Designing a nanobody against NinG

The target is NinG, a recombination protein from Pseudomonadota, and the sequence shown may be one domain of it. Its site combines helices and loops, with hydrophobic side chains lying among basic ones. No binding has been measured, and every structure and effect described here comes from computational prediction.

Target sequence: MRKERLKSRTDHLREAQAVINRYVRLRDDHLGCVSCDKPATWGGQWHCSHFRSVGAAPQLRFNLWNMNKSCSACNNHLSGNLMAYRPRLIEKIGQAKVDRLESDNSVARHDIPYLKRLKAVFSKKIRRLEARRKCSAA

Starting nanobody: EVQLVESGGGLVQPGGSLRLSCAASDYISSFDELGWYRQAPGKGREFVAAIDSDGDTDYADSVKGRFTISRDNSKNTVYLQMNSLRAEDTAVYYCAATEFNDLNPDYWGQGTQVTVSS

This is the structural model for those sequences.
């Protein structure tokens, strides 16, 4: 008797997104909000926001150049803060990478094997980053 | 334009070994991930193995313990050592390179045939 039922693609998608969002917040822990002046020391809840939205560019959903730490205000009221996002992203990753994000018209290929692999790889990366932060914070 | 060229495929008996090579036209150190995928007739392309810029490796469950991915930056080449080959390993094997750091390959080779048959 199985303790856990088979997961749908949508379940895997949601889980993969949660894992990679956590990785992005850890990667950017030393930075403030990507799209406003809130500093790294801000006490509110940090999110992960997409430069090109999941709806507009589903193929970039897990692209690490397209995903950056943001404050709740920018994340929740998001469509208006794209004007601030773009120049700050150029400063962070460079013009060539932003141009590549904006010109990408590829087709999303997020099947279940890919999503499982994404979760496994980034869960490992998260554990490594958390271990280093523990040592540094101590 | 990035070009990836596979070699080393062929016919081998079950339990045998092959070593695939992938030569790249650009420095392999510039990619976030290099890997191998395979496609059997009538099936979709599936992940086999990958190695990232930090040297970390990842394998499909079906090949763990039998296949080893490695790279030689000085020769600009990625390798797949395939041991204990089985009939179900029969496929066209493709080299792949990822630039976007999202585990989704941007460049593909033309493929090399591996046939495991008694």
């Amino acid at each position: 008797m199985r303790k856990e039922r088979l997961k749908s693609r949508t379940d895997h998608l949601r889980e993969a997104q949660a894992v990679i969002n956590r990785y992005v917040r850890l990667r950017d822990d030393h930075l403030g909000c990507v799209s406003c002046d809130k500093p790294a020391t801000w006490g509110g809840q940090w999110h992960c926001s997409h430069f090109r939205s999941v709806g507009a560019a589903p193929q970039l959903r897990f692209n690490l150049w397209n995903m950056n730490k943001s404050c709740s205000a920018c994340n929740n009221h998001l469509s208006g803060n794209l004007m601030a996002y773009r120049p700050r992203l150029i400063e962070k990753i460079g013009q060539a990478k932003v141009d590549r994000l904006e010109s990408d018209n590829s087709v999303a290929r997020h099947d279940i094997p890919y999503l499982k692999r994404l979760k496994a790889v980034f869960s490992k990366k998260i554990r490594r980053l958390e271990a280093r932060r523990k040592c540094s914070a101590a | 334009e990035v070009q990836l060229v596979e070699s080393g495929g062929g016919l081998v008996q079950p339990g045998g070994s092959l070593r695939l090579s992938c030569a790249a036209s650009d420095y392999i150190s510039s990619f976030d991930e290099l890997g191998w995928y395979r496609q059997a007739p009538g099936k979709g392309r599936e992940f086999v193995a990958a190695i990232d810029s930090d040297g970390d490796t990842d394998y499909a469950d079906s090949v763990k313990g039998r296949f080893t991915i490695s790279r030689d930056n000085s020769k600009n080449t990625v390798y797949l050592q395939m041991n204990s080959l089985r009939a179900e390993d029969t496929a066209v094997y493709y080299c792949a390179a990822t630039e976007f750091n999202d585990l989704n390959p941007d460049y593909w080779g033309q493929g090399t045939q591996v046939t495991v048959s008694s």

Residues are numbered sequentially along each chain, without an antibody numbering scheme. Each trial is compared with the parent, the best design so far.

The binder's Leu103, in CDR3, rests against the target's Arg117, Leu118, Val121 and Phe122. What happens on changing Leu103 to Val? The mutation is predicted to weaken binding greatly, and no reliable binding geometry emerges. Valine is hydrophobic too, but probably too short for this patch.

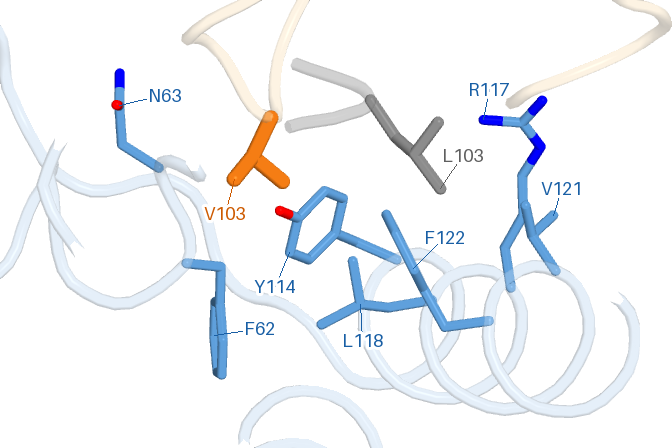
Leu103 to Val, overlaid on the parent's pose near the target's Arg117, Leu118, Val121 and Phe122, with the old side chain gray, the new one orange and target residues blue. These views use one predicted model apiece and draw its polar contacts as dashes; the description keeps to bonds found in a majority of the models.

How does Leu103 to Pro fare against the same patch? It is predicted to destabilize the complex severely, leaving the binder's placement uncertain. Proline likely lacks leucine's reach and may also distort the loop.

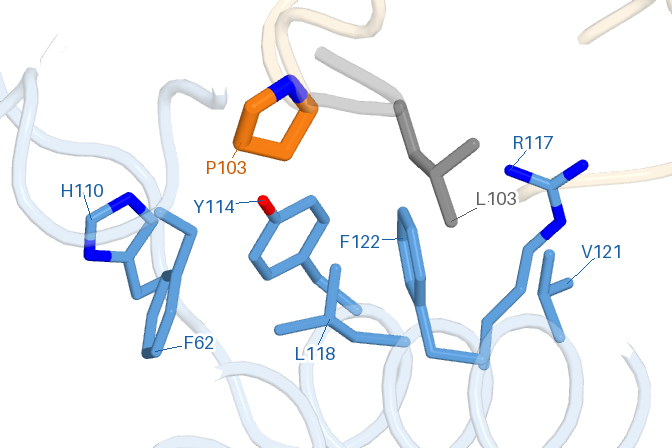
Leu103 to Pro, overlaid on the parent's pose near the target's Tyr114, Leu118 and Phe122.

Also in CDR3, the binder's Phe100 lies against the target's Asn63, Trp65 and Arg100. What does Phe100 to Ser do? Predicted binding is essentially unchanged, and the parent stays. Serine touches only Trp65, which suggests that the aromatic ring contributes little.

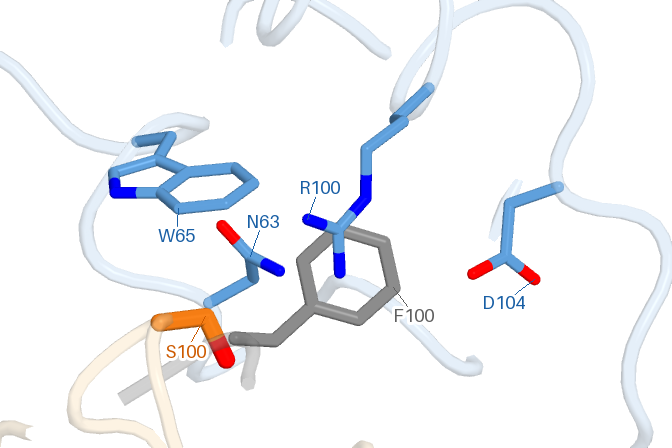
Phe100 to Ser, with the target's Asn63, Trp65 and Arg100.

What about Leu103 to Ile, putting an isomer on the patch from Arg117 to Phe122? This is predicted to diminish binding. Isoleucine gains the target's Tyr114 but loses Phe122, and the binder's Asp102 loses its backbone hydrogen bond to Tyr114. Branching close to the backbone seems to fit less well.

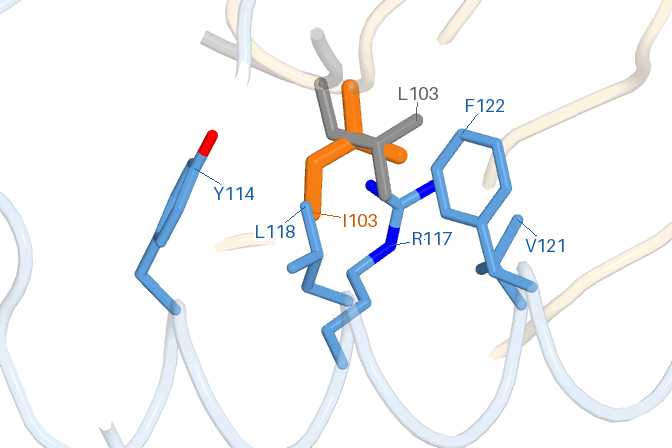
Leu103 to Ile, with the target's Tyr114, Leu118 and Phe122.

The binder's Ala50, in CDR2, only grazes the target's Arg117, which Leu103 also contacts. What follows from Ala50 to Ile together with Leu103 to Ser? The pair is predicted to weaken binding sharply, with no dependable model of the complex. Losing leucine could be enough to explain this, but the two effects cannot be separated.

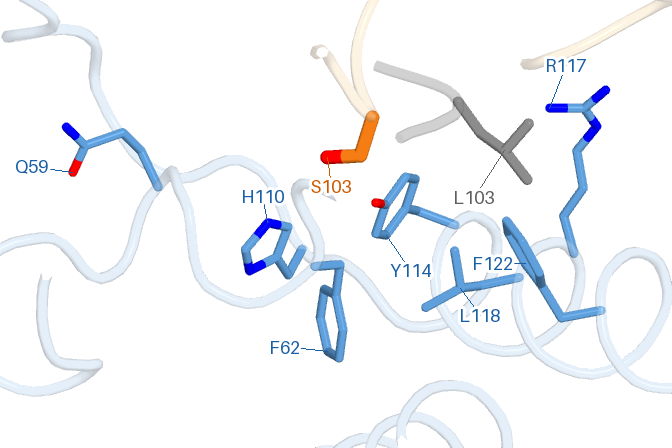
Leu103 to Ser, overlaid on the parent's pose near the target's Arg117, Leu118 and Phe122.

Leu103 touches the target's positive Arg117 as well as hydrophobic residues, so what does Leu103 to Asp bring? It is predicted to diminish binding greatly, and the binder finds no convincing position. Burying a charge against Leu118 and Phe122 probably costs more than the arginine can repay.

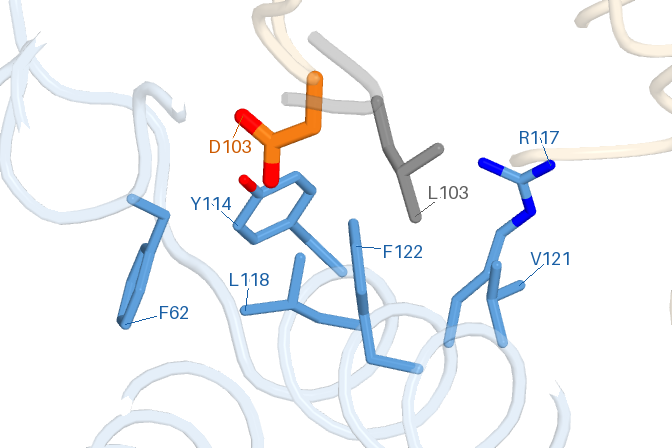
Leu103 to Asp, overlaid on the parent's pose near the target's Arg117, Leu118 and Phe122.

In CDR2, the binder's Asp52 forms a salt bridge with the target's Lys125. How does Asp52 to Tyr compare? The change is predicted to destabilize the complex. Tyrosine hydrogen-bonds to the target's Arg117 and leans on Val121, while the binder's Asp102 gains contact with Asn63. These gains apparently fail to replace the charge pair.

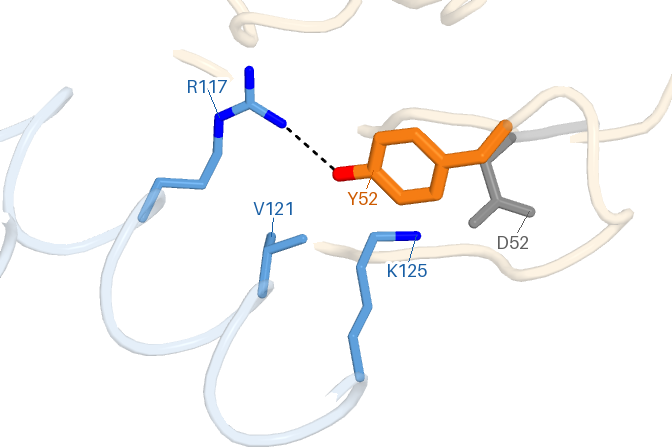
Asp52 to Tyr, with the target's Arg117, Val121 and Lys125.

The binder's Phe100 touches the target's Asn63, Trp65 and Arg100, while its Asn104 just brushes Tyr114. What comes of Phe100 to Arg with Asn104 to Lys? Together they are predicted to boost binding, and this design becomes the parent. The new arginine keeps the Asn63 and Trp65 contacts, makes a backbone hydrogen bond with Leu64 and forms a salt bridge with the target's Asp104, though it sits near the target's like-charged Arg100. The lysine lies along Tyr114 and hydrogen-bonds to His110 and the backbone of Gln59. The binder's Asp54 and Asp56 also gain contact with Arg128 and Lys124, respectively. The added polar bonds may explain the improvement, but neither mutation can be credited alone.

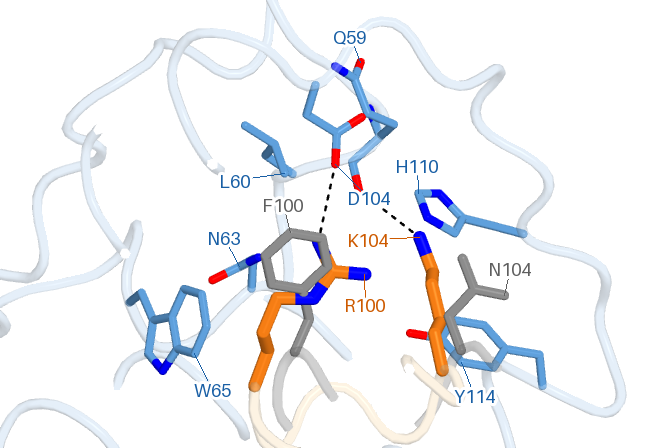
Phe100 to Arg and Asn104 to Lys, with the target's Gln59, Trp65, Asp104, His110 and Tyr114.

The binder's Asp56, in CDR2, touches the target's Lys124 and pairs with Arg128. What is the effect of Asp56 to Leu? Binding is predicted to stay about level, so the parent is kept. Leucine lies against Lys124, Lys125 and Arg128. The binder's Asp52 and Asp58 pick up salt bridges to Arg128 and Lys124, respectively, which may offset the missing acid.

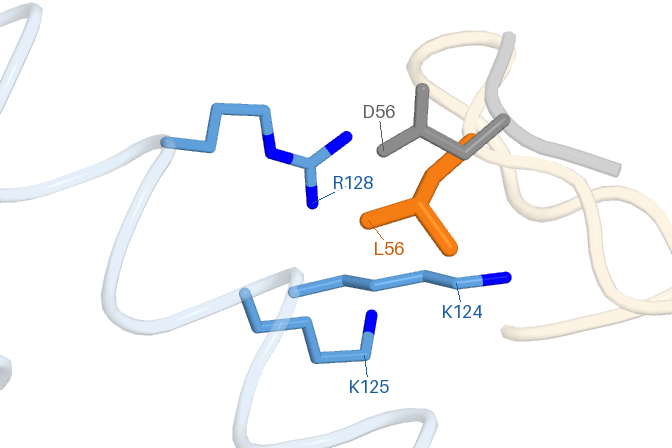
Asp56 to Leu, with the target's Lys124, Lys125 and Arg128.

Nearby, the binder's Asp58 forms a salt bridge with the target's Arg117. What about Asp58 to Leu? This one is predicted to weaken binding greatly. Leucine still touches Arg117, and the binder's Tyr37 and Leu103 backbone gain hydrogen bonds to it, but these seem a poor substitute for a negative charge.

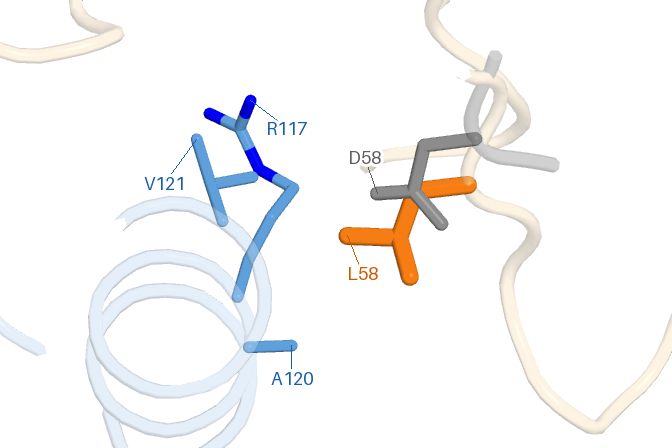
Asp58 to Leu, with the target's Arg117, Ala120 and Val121.

In CDR3, the binder's Asn101 sits against the target's Leu64. What does Asn101 to Pro do? It is predicted to stabilize the complex and is carried forward. Proline contacts both Leu64 and Trp65, and a backbone hydrogen bond links it to Leu64. Elsewhere, the binder's Asp58 gains contact with Val121 and Asp56 leaves Lys124. The nonpolar ring probably suits this surface and may steady the loop.

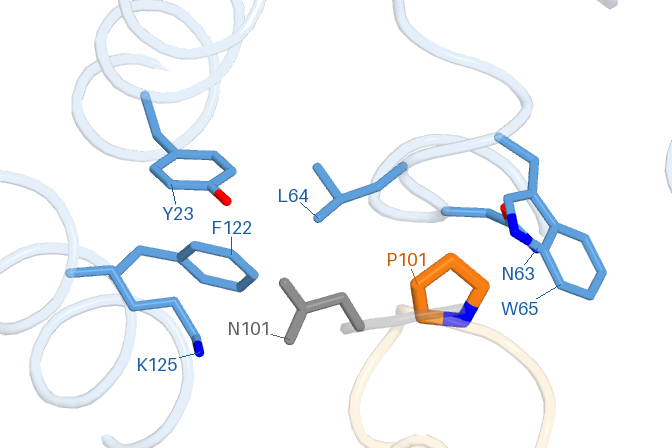
Asn101 to Pro, with the target's Asn63, Leu64 and Trp65.

Leu103 still covers the target's Arg117, Leu118, Val121 and Phe122. How does Leu103 to Trp fare? The larger side chain is predicted to diminish binding sharply. Tryptophan keeps Val121 and Phe122 and reaches Lys125, but leaves Arg117 and Leu118. The binder also loses its links from Glu99 to the target's Arg100 and from Lys104 to Gln59, suggesting that the bulk displaces the loop.

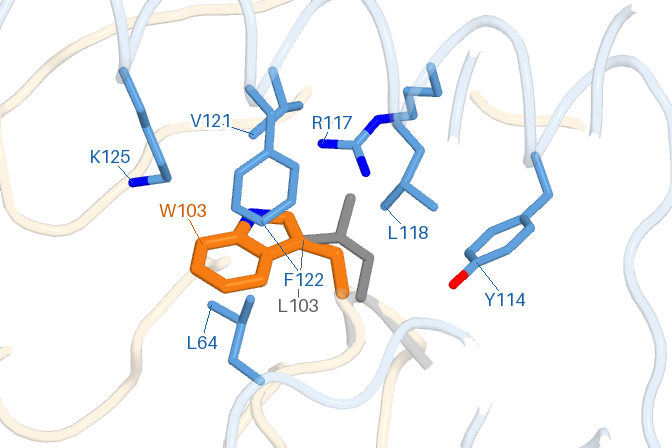
Leu103 to Trp, with the target's Leu118, Val121, Phe122 and Lys125.

Beside Leu103 and its hydrophobic patch, the binder's Lys104 engages the target's Gln59, His110 and Tyr114. What happens with Leu103 to Pro plus Lys104 to Val? The combination is predicted to destabilize the complex severely and yields no trustworthy arrangement. This proline alone did likewise in an earlier parent, so valine's share is unknown.

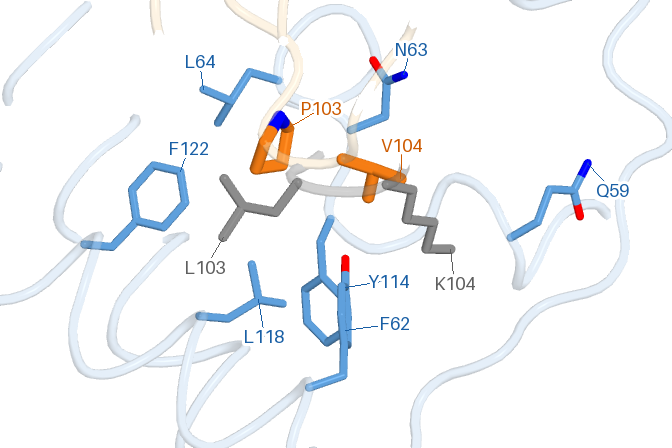
Leu103 to Pro and Lys104 to Val, with the target's Gln59, Tyr114, Leu118 and Phe122.

The binder's Glu99, in CDR3, makes a salt bridge with the target's Arg100. What results from Glu99 to Ser? The mutation is predicted to strengthen binding, giving a new parent. Serine hydrogen-bonds to the same arginine, while salt bridges disappear between the binder's Asp54 and the target's Arg128, and between the binder's Arg100 and the target's Asp104. The contacts do not explain the gain.

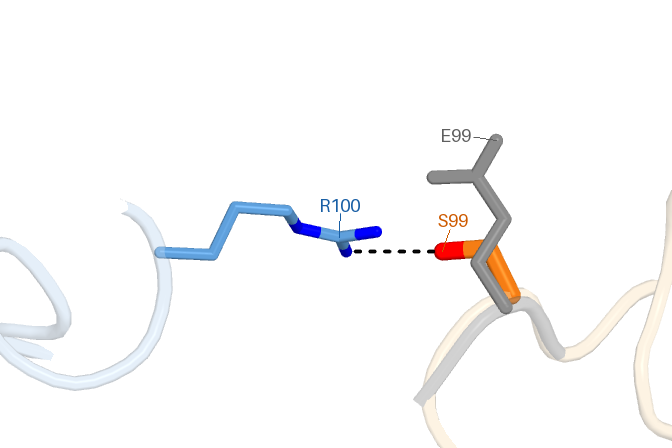
Glu99 to Ser, with the target's Arg100.

With Ser99 bonded to the target's Arg100 and Leu103 on its usual patch, what do Ser99 to Pro and Leu103 to His do together? They are predicted to diminish binding. Proline only skims the target's Trp65 and Arg100, histidine keeps Leu118, Val121 and Phe122 but misses Arg117, and the binder's Lys104 loses its bond to His110. Either mutation could be responsible.

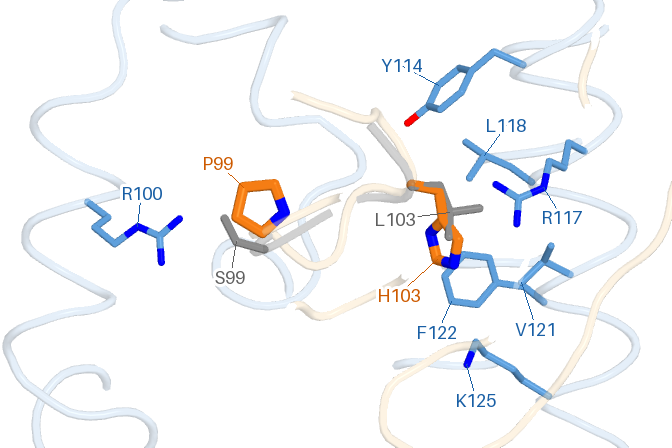
Ser99 to Pro and Leu103 to His, with the target's Arg100, Arg117, Leu118 and Phe122.

The binder's Asp58 now pairs with the target's Arg117 and touches Val121. What follows from Asp58 to Ala? A large loss of binding is predicted. Alanine makes no lasting contact with the target. Taken with the leucine result, this points to the lost charge as the cause.

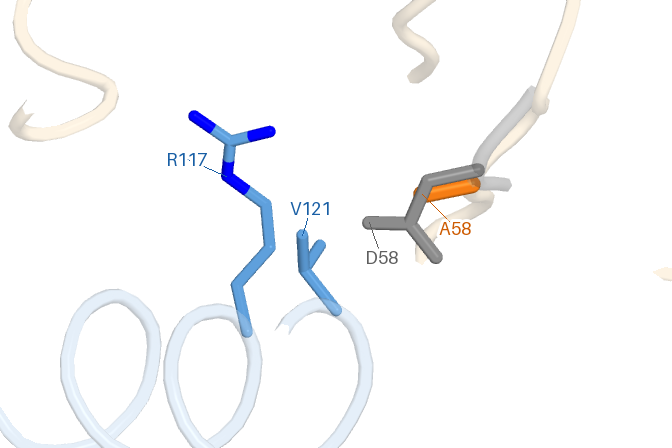
Asp58 to Ala, with the target's Arg117 and Val121.

How does Asp52 to Glu affect the residue that pairs with the target's Lys125? It is predicted to leave binding much as it is, and the parent stands. Glutamate keeps the salt bridge, although the binder's Thr57, Asp58 and Leu103 lose contacts with Lys124, Val121 and Arg117, respectively. Charge seems to matter more than length here.

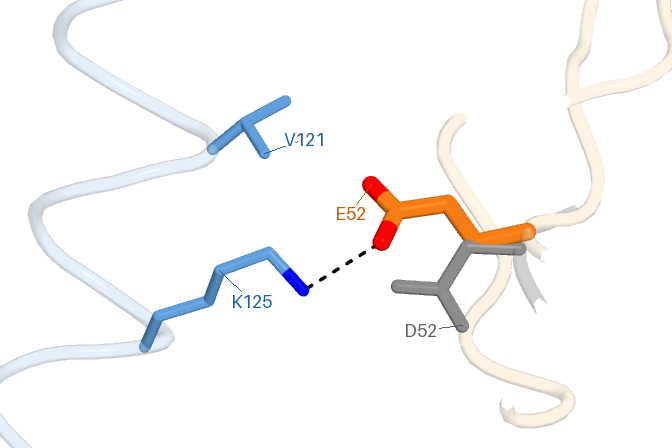
Asp52 to Glu, with the target's Val121 and Lys125.

What does Lys104 to Arg do to the binder's hold on the target's Gln59, His110 and Tyr114? The predicted stability of the complex hardly moves, and lysine is retained. Arginine keeps Gln59 and Tyr114, trades the His110 hydrogen bond for one to Ser106, and touches Ala108. Either long, basic side chain appears to fit.

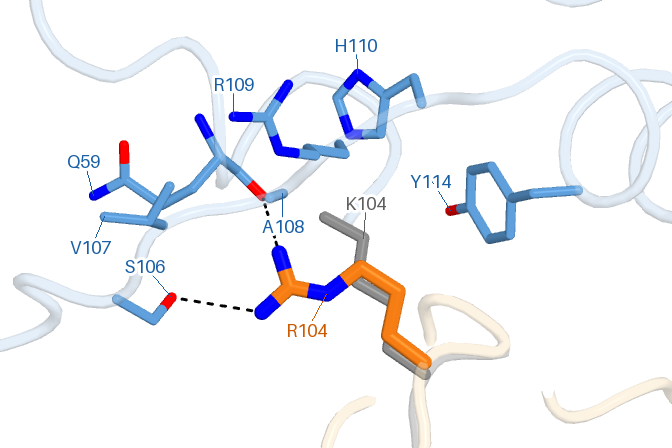
Lys104 to Arg, with the target's Gln59, Ser106, His110 and Tyr114.

The best design overall carries Glu99 to Ser, Phe100 to Arg, Asn101 to Pro and Asn104 to Lys. It is predicted to bind far more strongly than the starting nanobody, and its interface is modelled with confidence.

Final nanobody: EVQLVESGGGLVQPGGSLRLSCAASDYISSFDELGWYRQAPGKGREFVAAIDSDGDTDYADSVKGRFTISRDNSKNTVYLQMNSLRAEDTAVYYCAATSRPDLKPDYWGQGTQVTVSS

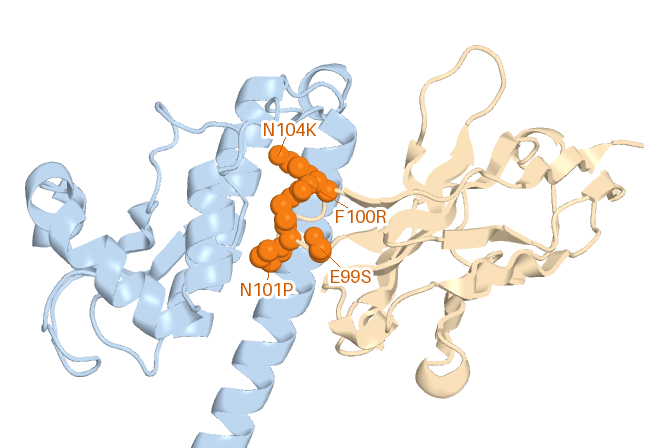
The whole final complex, with the target pale blue, the binder pale orange and side chains that differ from the start as orange spheres.

Against this target, the predictions favor a closely fitted hydrophobic contact beside acids that meet the basic helix. Binder position 103 wants leucine against the target's Leu118, Val121 and Phe122. Position 58 wants aspartate facing Arg117, and position 52 takes either acid opposite Lys125, while position 56 tolerates leucine. In CDR3, the models prefer serine at 99 and proline at 101, the latter against the target's Leu64 and Trp65. They also favor arginine at 100 combined with lysine or arginine at 104, although position 100 appears tolerant. The changes they discourage are removing the charge at 52 or 58 and putting anything smaller, bulkier, differently branched or charged in place of Leu103.